User: The surface this antibody Fv covers is a mostly helical patch, edged by loops, on a response regulatory domain-containing protein.

Target: MLVVEDELFVAMLVEDLLSDLGCEVVGPAASASEAVRLAERESFDLALLDVNLGDGETSFRTAEILRERGVAFAFVTGYGDQGVRPDLRDAPIVSKPIDPRQLARVIDRIGNG

Starting binder: VH: QVQLQESGPGLVKPSETLSLTCTVSGFSISNSYLHWVRQAPGKGLEWLGVINSDGRTDYNTPFTSRLTISVDTSKNQFSLKLSSVTAADTAVYYCARYLKGVILHWGQGTLVTVSS VL: EIVLTQSPDFQSVTPKEKVTITCRASQSVLDYLHWYQQKPDQSPKLLIKHATILLSGIPSRFSGSGSGTDFTLTINSLEAEDAATYYCQQNMQSPPTFGQGTKLEIK

Computed backbone of the complex, before any changes:
């Protein structure tokens, strides 16, 4: 699973939660440019994308690439779908702070799609 | 066996920089997260920050202007520098390894006294 | 930041008694609440992770319960070696924080 998260503490928590669910982590990528590079060049089945990457950067370009590749993804946000570009709001959202049970349900949903 | 050992000067003068090294063994430093925690004499535990093997850090807010945590993977070492110290920075300093959701393996701790 | 408040701050106890220590979080930490033991002049030792999961090698007289904002560490039939300071710790969000500690002494 590709993970895109610029906050080290959140990335650390996400890695642990994904490991408990039997997922291997690609990344975590901390910037939009690193995330795009991984999305174009690496092999993975699913992705988890923090919406805000700092300095006004977002994960929306990464989401576009994944959609073109047919890779399912979910967003992570503290603001629900208001921070998600309208054409991307069909993707599932995981709210911060991350609930392990919610994350497991979202991953199961996008993995079955 | 996982081991972490803090080292550095036990006495630092006010306004100078406190500098510590954590030497690790028994685990791969790759994809590792290492925390620094301190404890003033007779007081509770205070988290200072975390670093990963790539050198990315997250610091506790009161320390963001004075704290630098770094890693040297070739030496299996993590370092802490705290600038402009005062007597309030007198504490036992711990490095600790994060594993599978928890801060699990702790060093012995080293006392640093800030005094003239 | 999330404040953890332990109760009591201090307790003097007789061996073989049941001891209960509480930890209250200023907001929900789900099950991201962990318990540490610290004996004099030693580093902290993890006893219980995720509120209820006892670490390997920790005596079965230790147990944890709770979720959300209210958590309890229980020592069933206290032993003399359990004289220590106990801390709860949350790592749901940065900064991770510790409770102020509960010191247990043997009468």
């Amino acid at each position: 699973m590709l993970v895109v998260e610029d906050e080290l503490f959140v990335a650390m928590l996400v890695e642990d939660l994904l490991s408990d669910l039997g997922c291997e982590v690609v990344g975590p990528a901390a910037s939009a440019s690193e995330a795009v590079r991984l999305a174009e060049r690496e092999s993975f089945d699913l992705a988890l994308l923090d919406v805000n990457l700092g300095d006004g950067e977002t994960s929306f370009r990464t989401a576009e690439i994944l959609r073109e590749r047919g890779v399912a993804f979910a967003f992570v946000t503290g603001y629900g779908d208001q921070g998600v570009r309208p054409d991307l709001r069909d993707a599932p959202i995981v709210s911060k702070p991350i609930d392990p049970r919610q994350l497991a349900r979202v991953i199961d949903r996008i993995g079955n799609g | 066996q996982v081991q972490l050992q803090e080292s550095g000067p036990g006495l630092v003068k006010p306004s100078e920089t406190l500098s510590l090294t954590c030497t690790v063994s028994g685990f791969s430093i790759s994809n590792s997260y290492l925390h620094w925690v301190r404890q003033a004499p007779g007081k509770g535990l205070e988290w200072l920050g975390v670093i990963n093997s790539d050198g990315r850090t997250d610091y506790n807010t009161p320390f963001t202007s004075r704290l630098t945590i770094s890693v040297d993977t070739s030496k299996n070492q993590f370092s802490l520098k705290l600038s402009s110290v005062t007597a309030a920075d007198t504490a036992v300093y711990y490095c600790a390894r994060y594993l599978k959701g928890v801060i699990l393996h702790w060093g012995q701790g080293t006392l640093v006294t800030v005094s003239s | 930041e999330i404040v953890l408040t332990q109760s009591p701050d201090f307790q003097s106890v007789t061996p073989k008694e049941k001891v209960t220590i509480t930890c209250r979080a200023s907001q929900s930490v789900l099950d991201y609440l962990h318990w540490y033991q610290q004996k004099p002049d030693q580093s902290p030792k993890l006893l219980i992770k995720h509120a209820t999961i006892l670490l390997s090698g920790i005596p079965s007289r230790f147990s944890g319960s709770g979720s959300g904002t209210d958590f309890t560490l229980t020592i069933n039939s206290l032993e003399a070696e359990d004289a220590a300071t106990y801390y709860c710790q949350q790592n749901m969000q940065s900064p991770p924080t510790f409770g102020q500690g509960t010191k247990l002494e043997i009468k």

Expert: Every structure and binding effect here is predicted by a model, not measured. H: and L: mark the binder's heavy and light chains, each numbered sequentially; unprefixed residues are the target's.

User: What consequence does Y to R at position H:33 have for binding?

Expert: Predicted binding becomes weaker. In CDR-H1, H:Y33 lies against L8, M12 and E15 and hydrogen-bonds to E15. Arginine keeps M12 and forms a salt bridge with E15, but loses L8, while H:H35 loses M12. The charge pair apparently cannot replace the ring's packing.

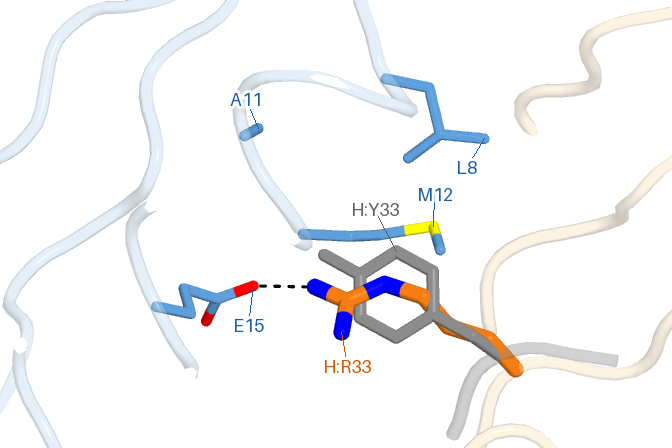
Y to R at position H:33 near L8, M12 and E15, with the old side chain gray, the new orange and target residues blue. Here and below, any dashes link polar atoms that lie close in one sampled model; the description keeps to bonds found in a majority of the models.

User: Predict the outcome of K to R at position H:100 on complex formation.

Expert: It is predicted to be essentially unaffected. This CDR-H3 lysine only grazes D16. Arginine also reaches S19 and D20, but just as faintly.

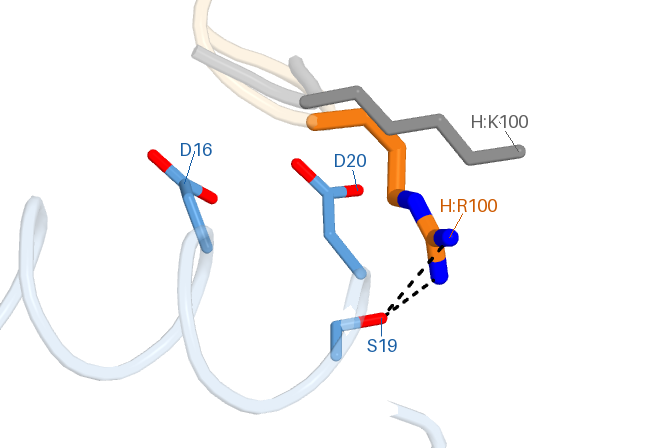
K to R at position H:100, with D16, S19 and D20.

User: Where does a variant with Y to L at position H:98, N to L at L:91 and M to L at L:92 land relative to the best design so far?

Expert: On par, as modelled. H:L98 keeps M12 but gives up tyrosine's packing and hydrogen bond with D16. In CDR-L3, L:L91 settles against F9, which asparagine only brushes, and L:L92 retains P97. Gains and losses may cancel.

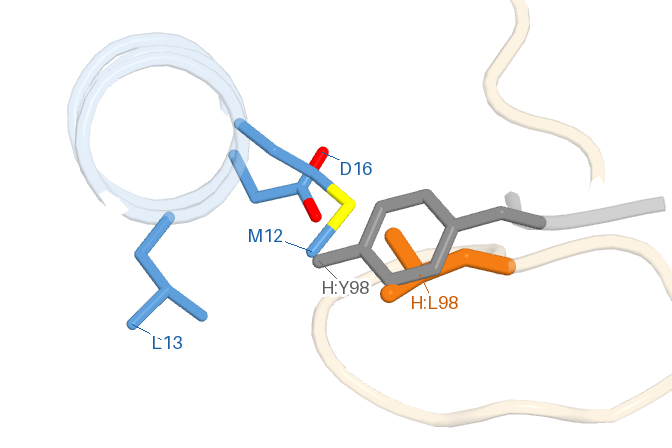
Y to L at position H:98, with M12, L13 and D16.

User: Evaluate Y to N at position L:32: better binder, worse binder, or equivalent?

Expert: Equivalent, by prediction. The CDR-L1 tyrosine rests on L13 and P100, whereas asparagine makes no lasting contact, so that packing seems dispensable.

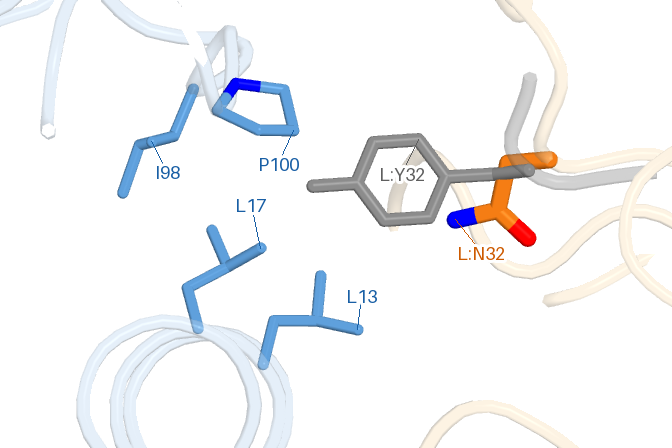
Y to N at position L:32, with L13 and P100.

User: What happens to binding with G to E at position H:101, S to N at L:94 and P to A at L:96?

Expert: It is predicted to weaken. Both light-chain positions still meet F9, and H:W47 and H:D58 gain contacts there, but the backbone hydrogen bond from H:101 to D16 disappears. Glutamate near the acidic D16 and D20 may be repelled, though this trial isolates no substitution.

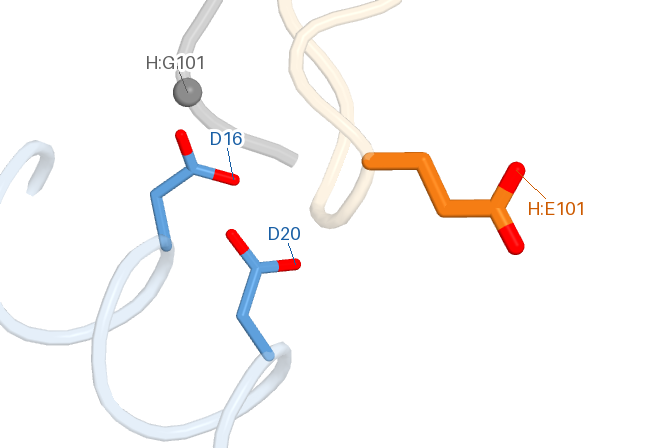
G to E at position H:101 near D16 and D20, with the old binder laid onto the new pose.

User: Predict how Y to F at position H:33, R to N at H:56 and S to Y at L:94 affect complex formation.

Expert: It is predicted to be strongly disfavoured. No reliable arrangement emerges, so the new contacts are unknown. Phenylalanine lacks a hydroxyl for E15, asparagine may fall short of H:R56's contacts with L8, A30 and the D6 backbone, and tyrosine could crowd F9.

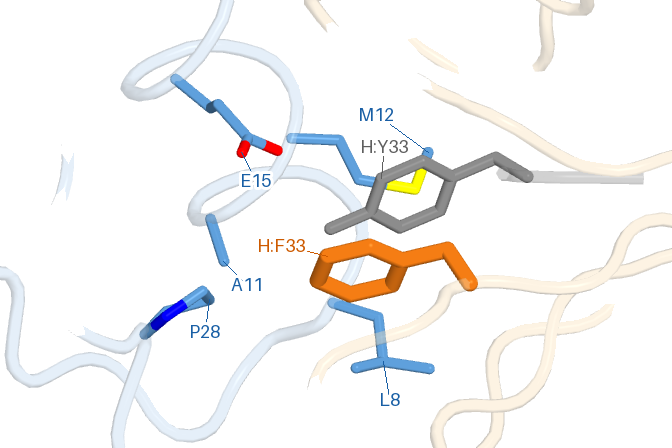
Y to F at position H:33, with L8, M12 and E15.

User: Where does Y to I at position L:32 land?

Expert: Level with the best design so far, in the prediction. The L13 and P100 contacts go, H:Y98 leaves D16, and L:N91 gains F9. Again the ring at L:32 looks optional.

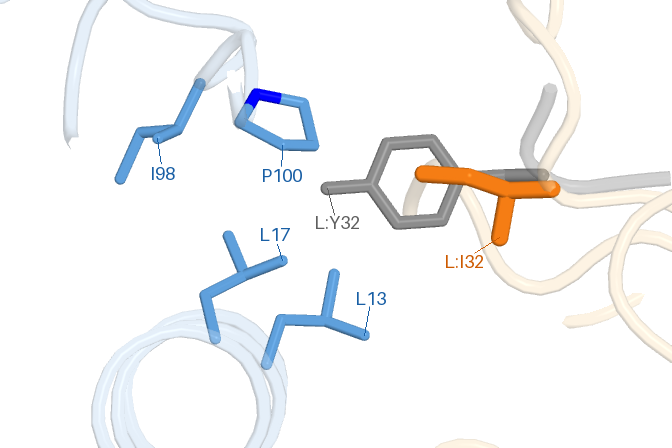
Y to I at position L:32, with L13 and P100.

User: Evaluate T to S at position H:57, D to T at H:58 and Y to N at H:98.

Expert: An equivalent binder is expected. The two CDR-H2 positions only skim L8 before and after. H:N98 keeps M12 and loses D16, suggesting that tyrosine's hydrogen bond there is expendable.

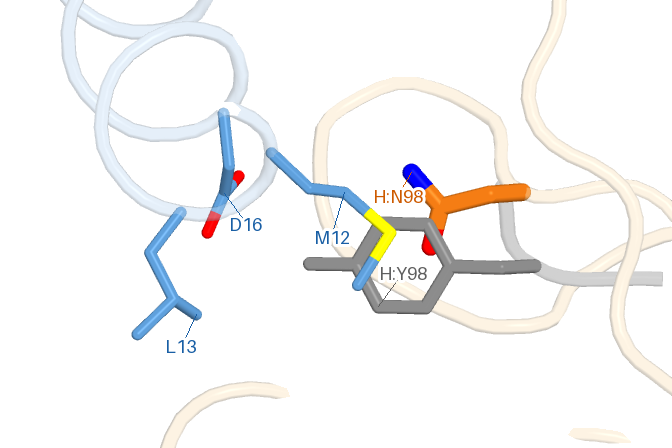
Y to N at position H:98, with M12, L13 and D16.

User: What do Y to A at position H:33, H to L at H:35 and Y to I at H:98 do to binding?

Expert: Predicted binding becomes far weaker, and the binder cannot be placed with confidence. All three original rings touch M12, so replacing them together plausibly dismantles the cradle around that methionine.

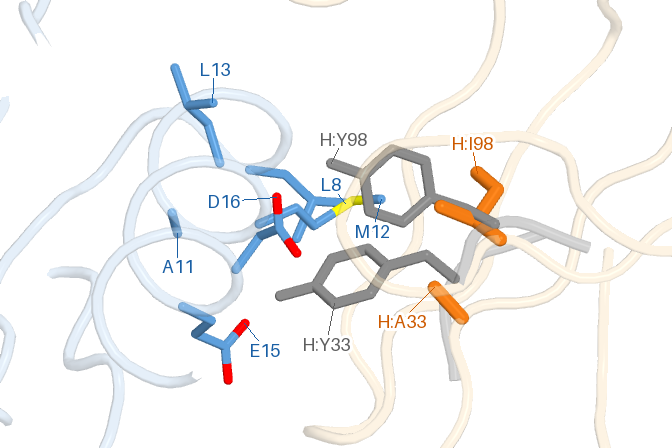
Y to A at position H:33 and Y to I at H:98, with L8, M12, E15 and D16.

User: Predict the outcome of N to G at position L:91.

Expert: Complex formation is predicted to be favoured, and this variant replaces the starting binder as the best design so far. Both residues hardly reach F9 and L13, so direct contacts don't explain the gain. Elsewhere, L:Y32 gains a hydrogen bond to the I98 backbone and H:Y98 releases D16; glycine may let the loops resettle.

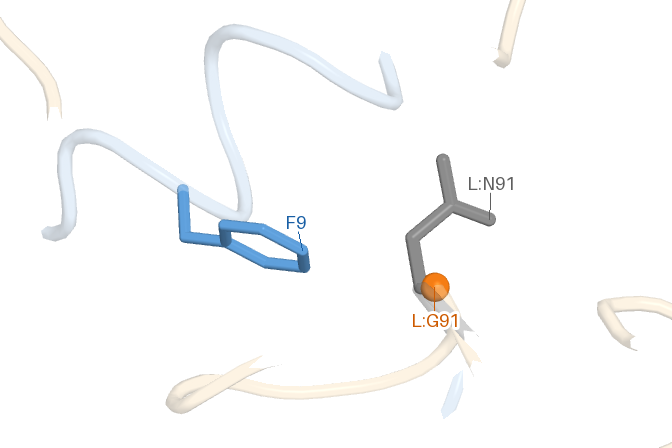
N to G at position L:91, with F9.

User: Where does Y to F at position H:98 land relative to that design?

Expert: On par, as computed, so it isn't kept. Phenylalanine adds F9 to its M12 contact and other heavy-chain residues gain contacts, but H:G101 loses its hydrogen bond to D16, perhaps offsetting them.

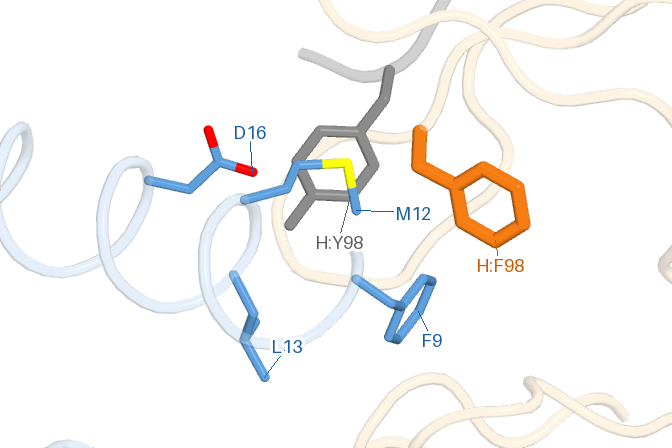
Y to F at position H:98, with F9, M12, L13 and D16.

User: Evaluate T to A at position H:57, D to G at H:58 and Y to R at H:98.

Expert: A worse binder, by prediction. H:R98 keeps M12 and forms a salt bridge with D16, H:57 stays marginal, and H:G58 loses aspartate's packing against L8. That loss, or the cost of burying a charge, may outweigh the bridge.

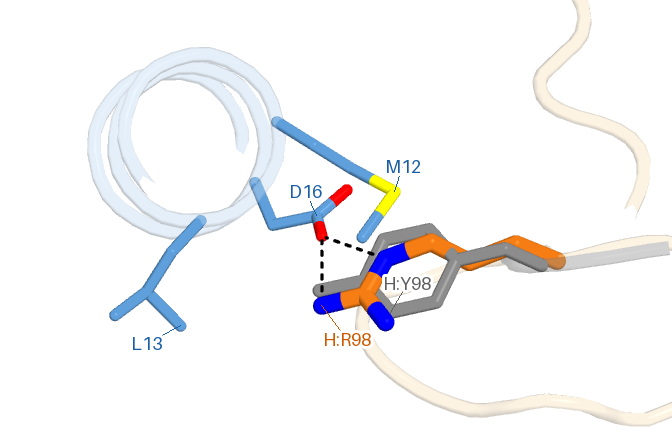
Y to R at position H:98, with M12, L13 and D16.

User: What consequence does D to E at position L:31 have?

Expert: Practically none for predicted binding. Aspartate has no stable target contact. The longer glutamate brings its negative charge near D99, apparently at little cost, perhaps because water screens it.

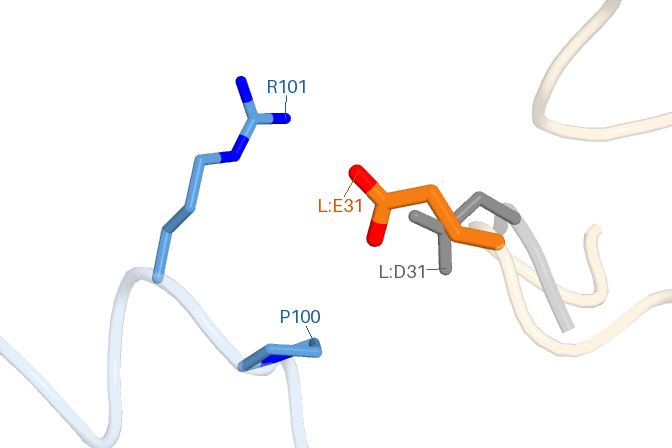
D to E at position L:31, with P100 and R101.

User: Predict the outcome of S to V at position L:94.

Expert: Complex formation is predicted to be disfavoured. Both residues sit against F9, and H:Y98 even regains D16, so the contacts offer no clear reason. A branched side chain may fit less comfortably here.

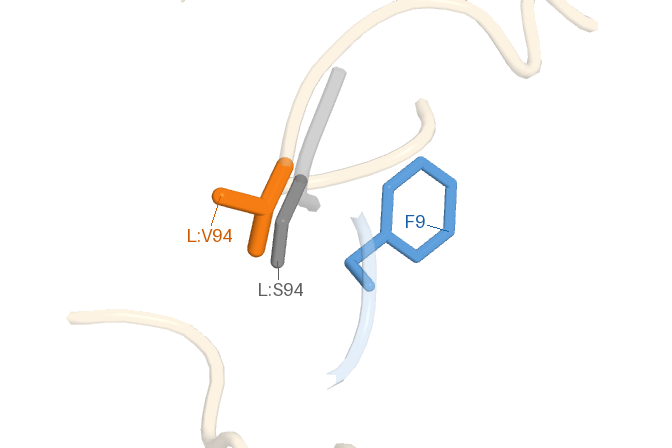
S to V at position L:94, with F9.

User: Where does combining Y to F at position H:98, G to L at L:91 and M to V at L:92 land?

Expert: Above the best design so far in the prediction, and all three carry forward. H:F98 extends from M12 to L13 and D16, L:L91 presses on F9, and L:V92 keeps P97, now joined by L:L30. Fuller nonpolar coverage probably helps. Since H:F98 alone is neutral, as is L:L91 in an earlier combination, the benefit may depend on their company.

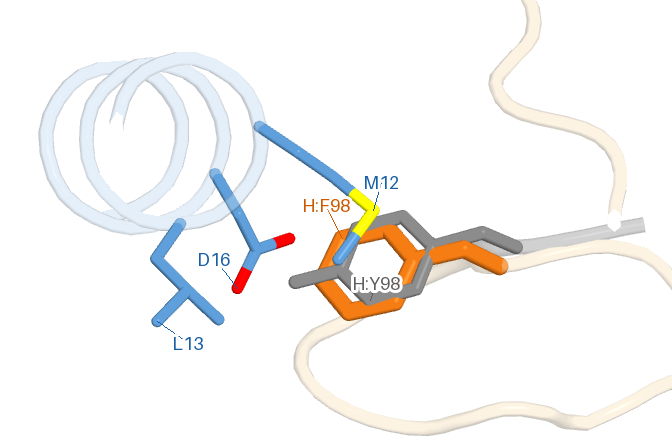
Y to F at position H:98, with M12, L13 and D16.

User: Evaluate L to V at position H:34, G to L at H:101 and L to G at L:91.

Expert: A much worse binder is predicted. H:34 stays off the interface, L:G91 gives up packing against F9, and H:F98 loses D16. H:L101 keeps its backbone hydrogen bond and adds L13, D16 and L17 packing, while H:K100 forms a salt bridge with D20, yet these gains evidently don't compensate.

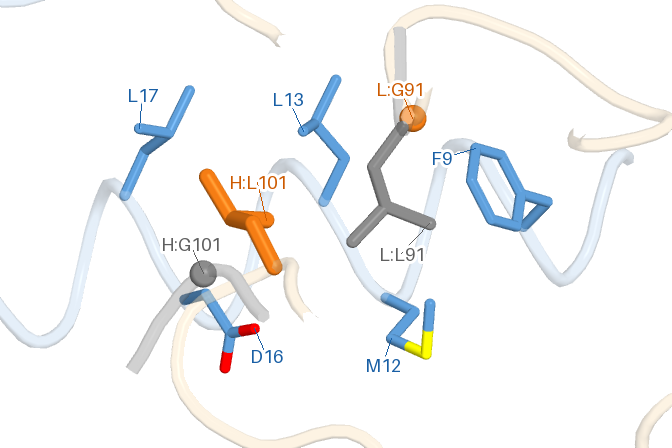
G to L at position H:101 and L to G at L:91, with F9, L13, D16 and L17.

User: What does G to L at position H:101 do alone?

Expert: Predicted binding becomes far weaker, so this substitution suffices for a large loss. Leucine again meets L13, D16 and L17 with the backbone bond intact, but H:F98 loses L13 and D16. A side chain here may displace that ring or strain a loop shape that suits glycine.

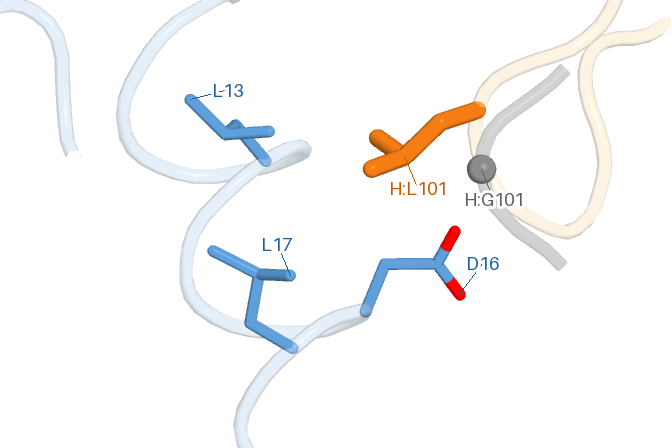
G to L at position H:101, with L13, D16 and L17.

User: Which design is best overall?

Expert: The one carrying Y to F at position H:98, N to L at L:91 and M to V at L:92. It is predicted to bind far better than the start, with moderate confidence in its modelled interface.

Final binder: VH: QVQLQESGPGLVKPSETLSLTCTVSGFSISNSYLHWVRQAPGKGLEWLGVINSDGRTDYNTPFTSRLTISVDTSKNQFSLKLSSVTAADTAVYYCARFLKGVILHWGQGTLVTVSS VL: EIVLTQSPDFQSVTPKEKVTITCRASQSVLDYLHWYQQKPDQSPKLLIKHATILLSGIPSRFSGSGSGTDFTLTINSLEAEDAATYYCQQLVQSPPTFGQGTKLEIK

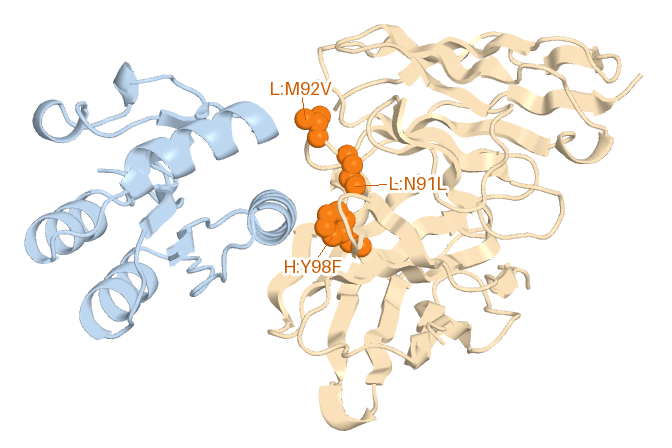
The final complex, with the target pale blue, the binder pale orange and side chains differing from the start as orange spheres.

User: What does this target want from a binder?

Expert: The predictions favour nonpolar cover over L8, F9, M12 and L13, with hydrogen bonds to the neighbouring acids. That means rings around M12: tyrosine at H:33, which also bonds to E15, histidine at H:35, and phenylalanine at the more tolerant H:98, accompanied by L:L91 on F9 and L:V92 on P97. H:R56 contacts L8, the P28 backbone and E34, though it is never varied alone.

They also favour glycine at H:101, whose backbone bonds to D16, and a small serine at L:94. L:31, L:32 and H:100 tolerate the substitutions tried. They argue against bulk at H:101, branching at L:94, stripping the rings around M12, and trading aromatic packing for an arginine salt bridge.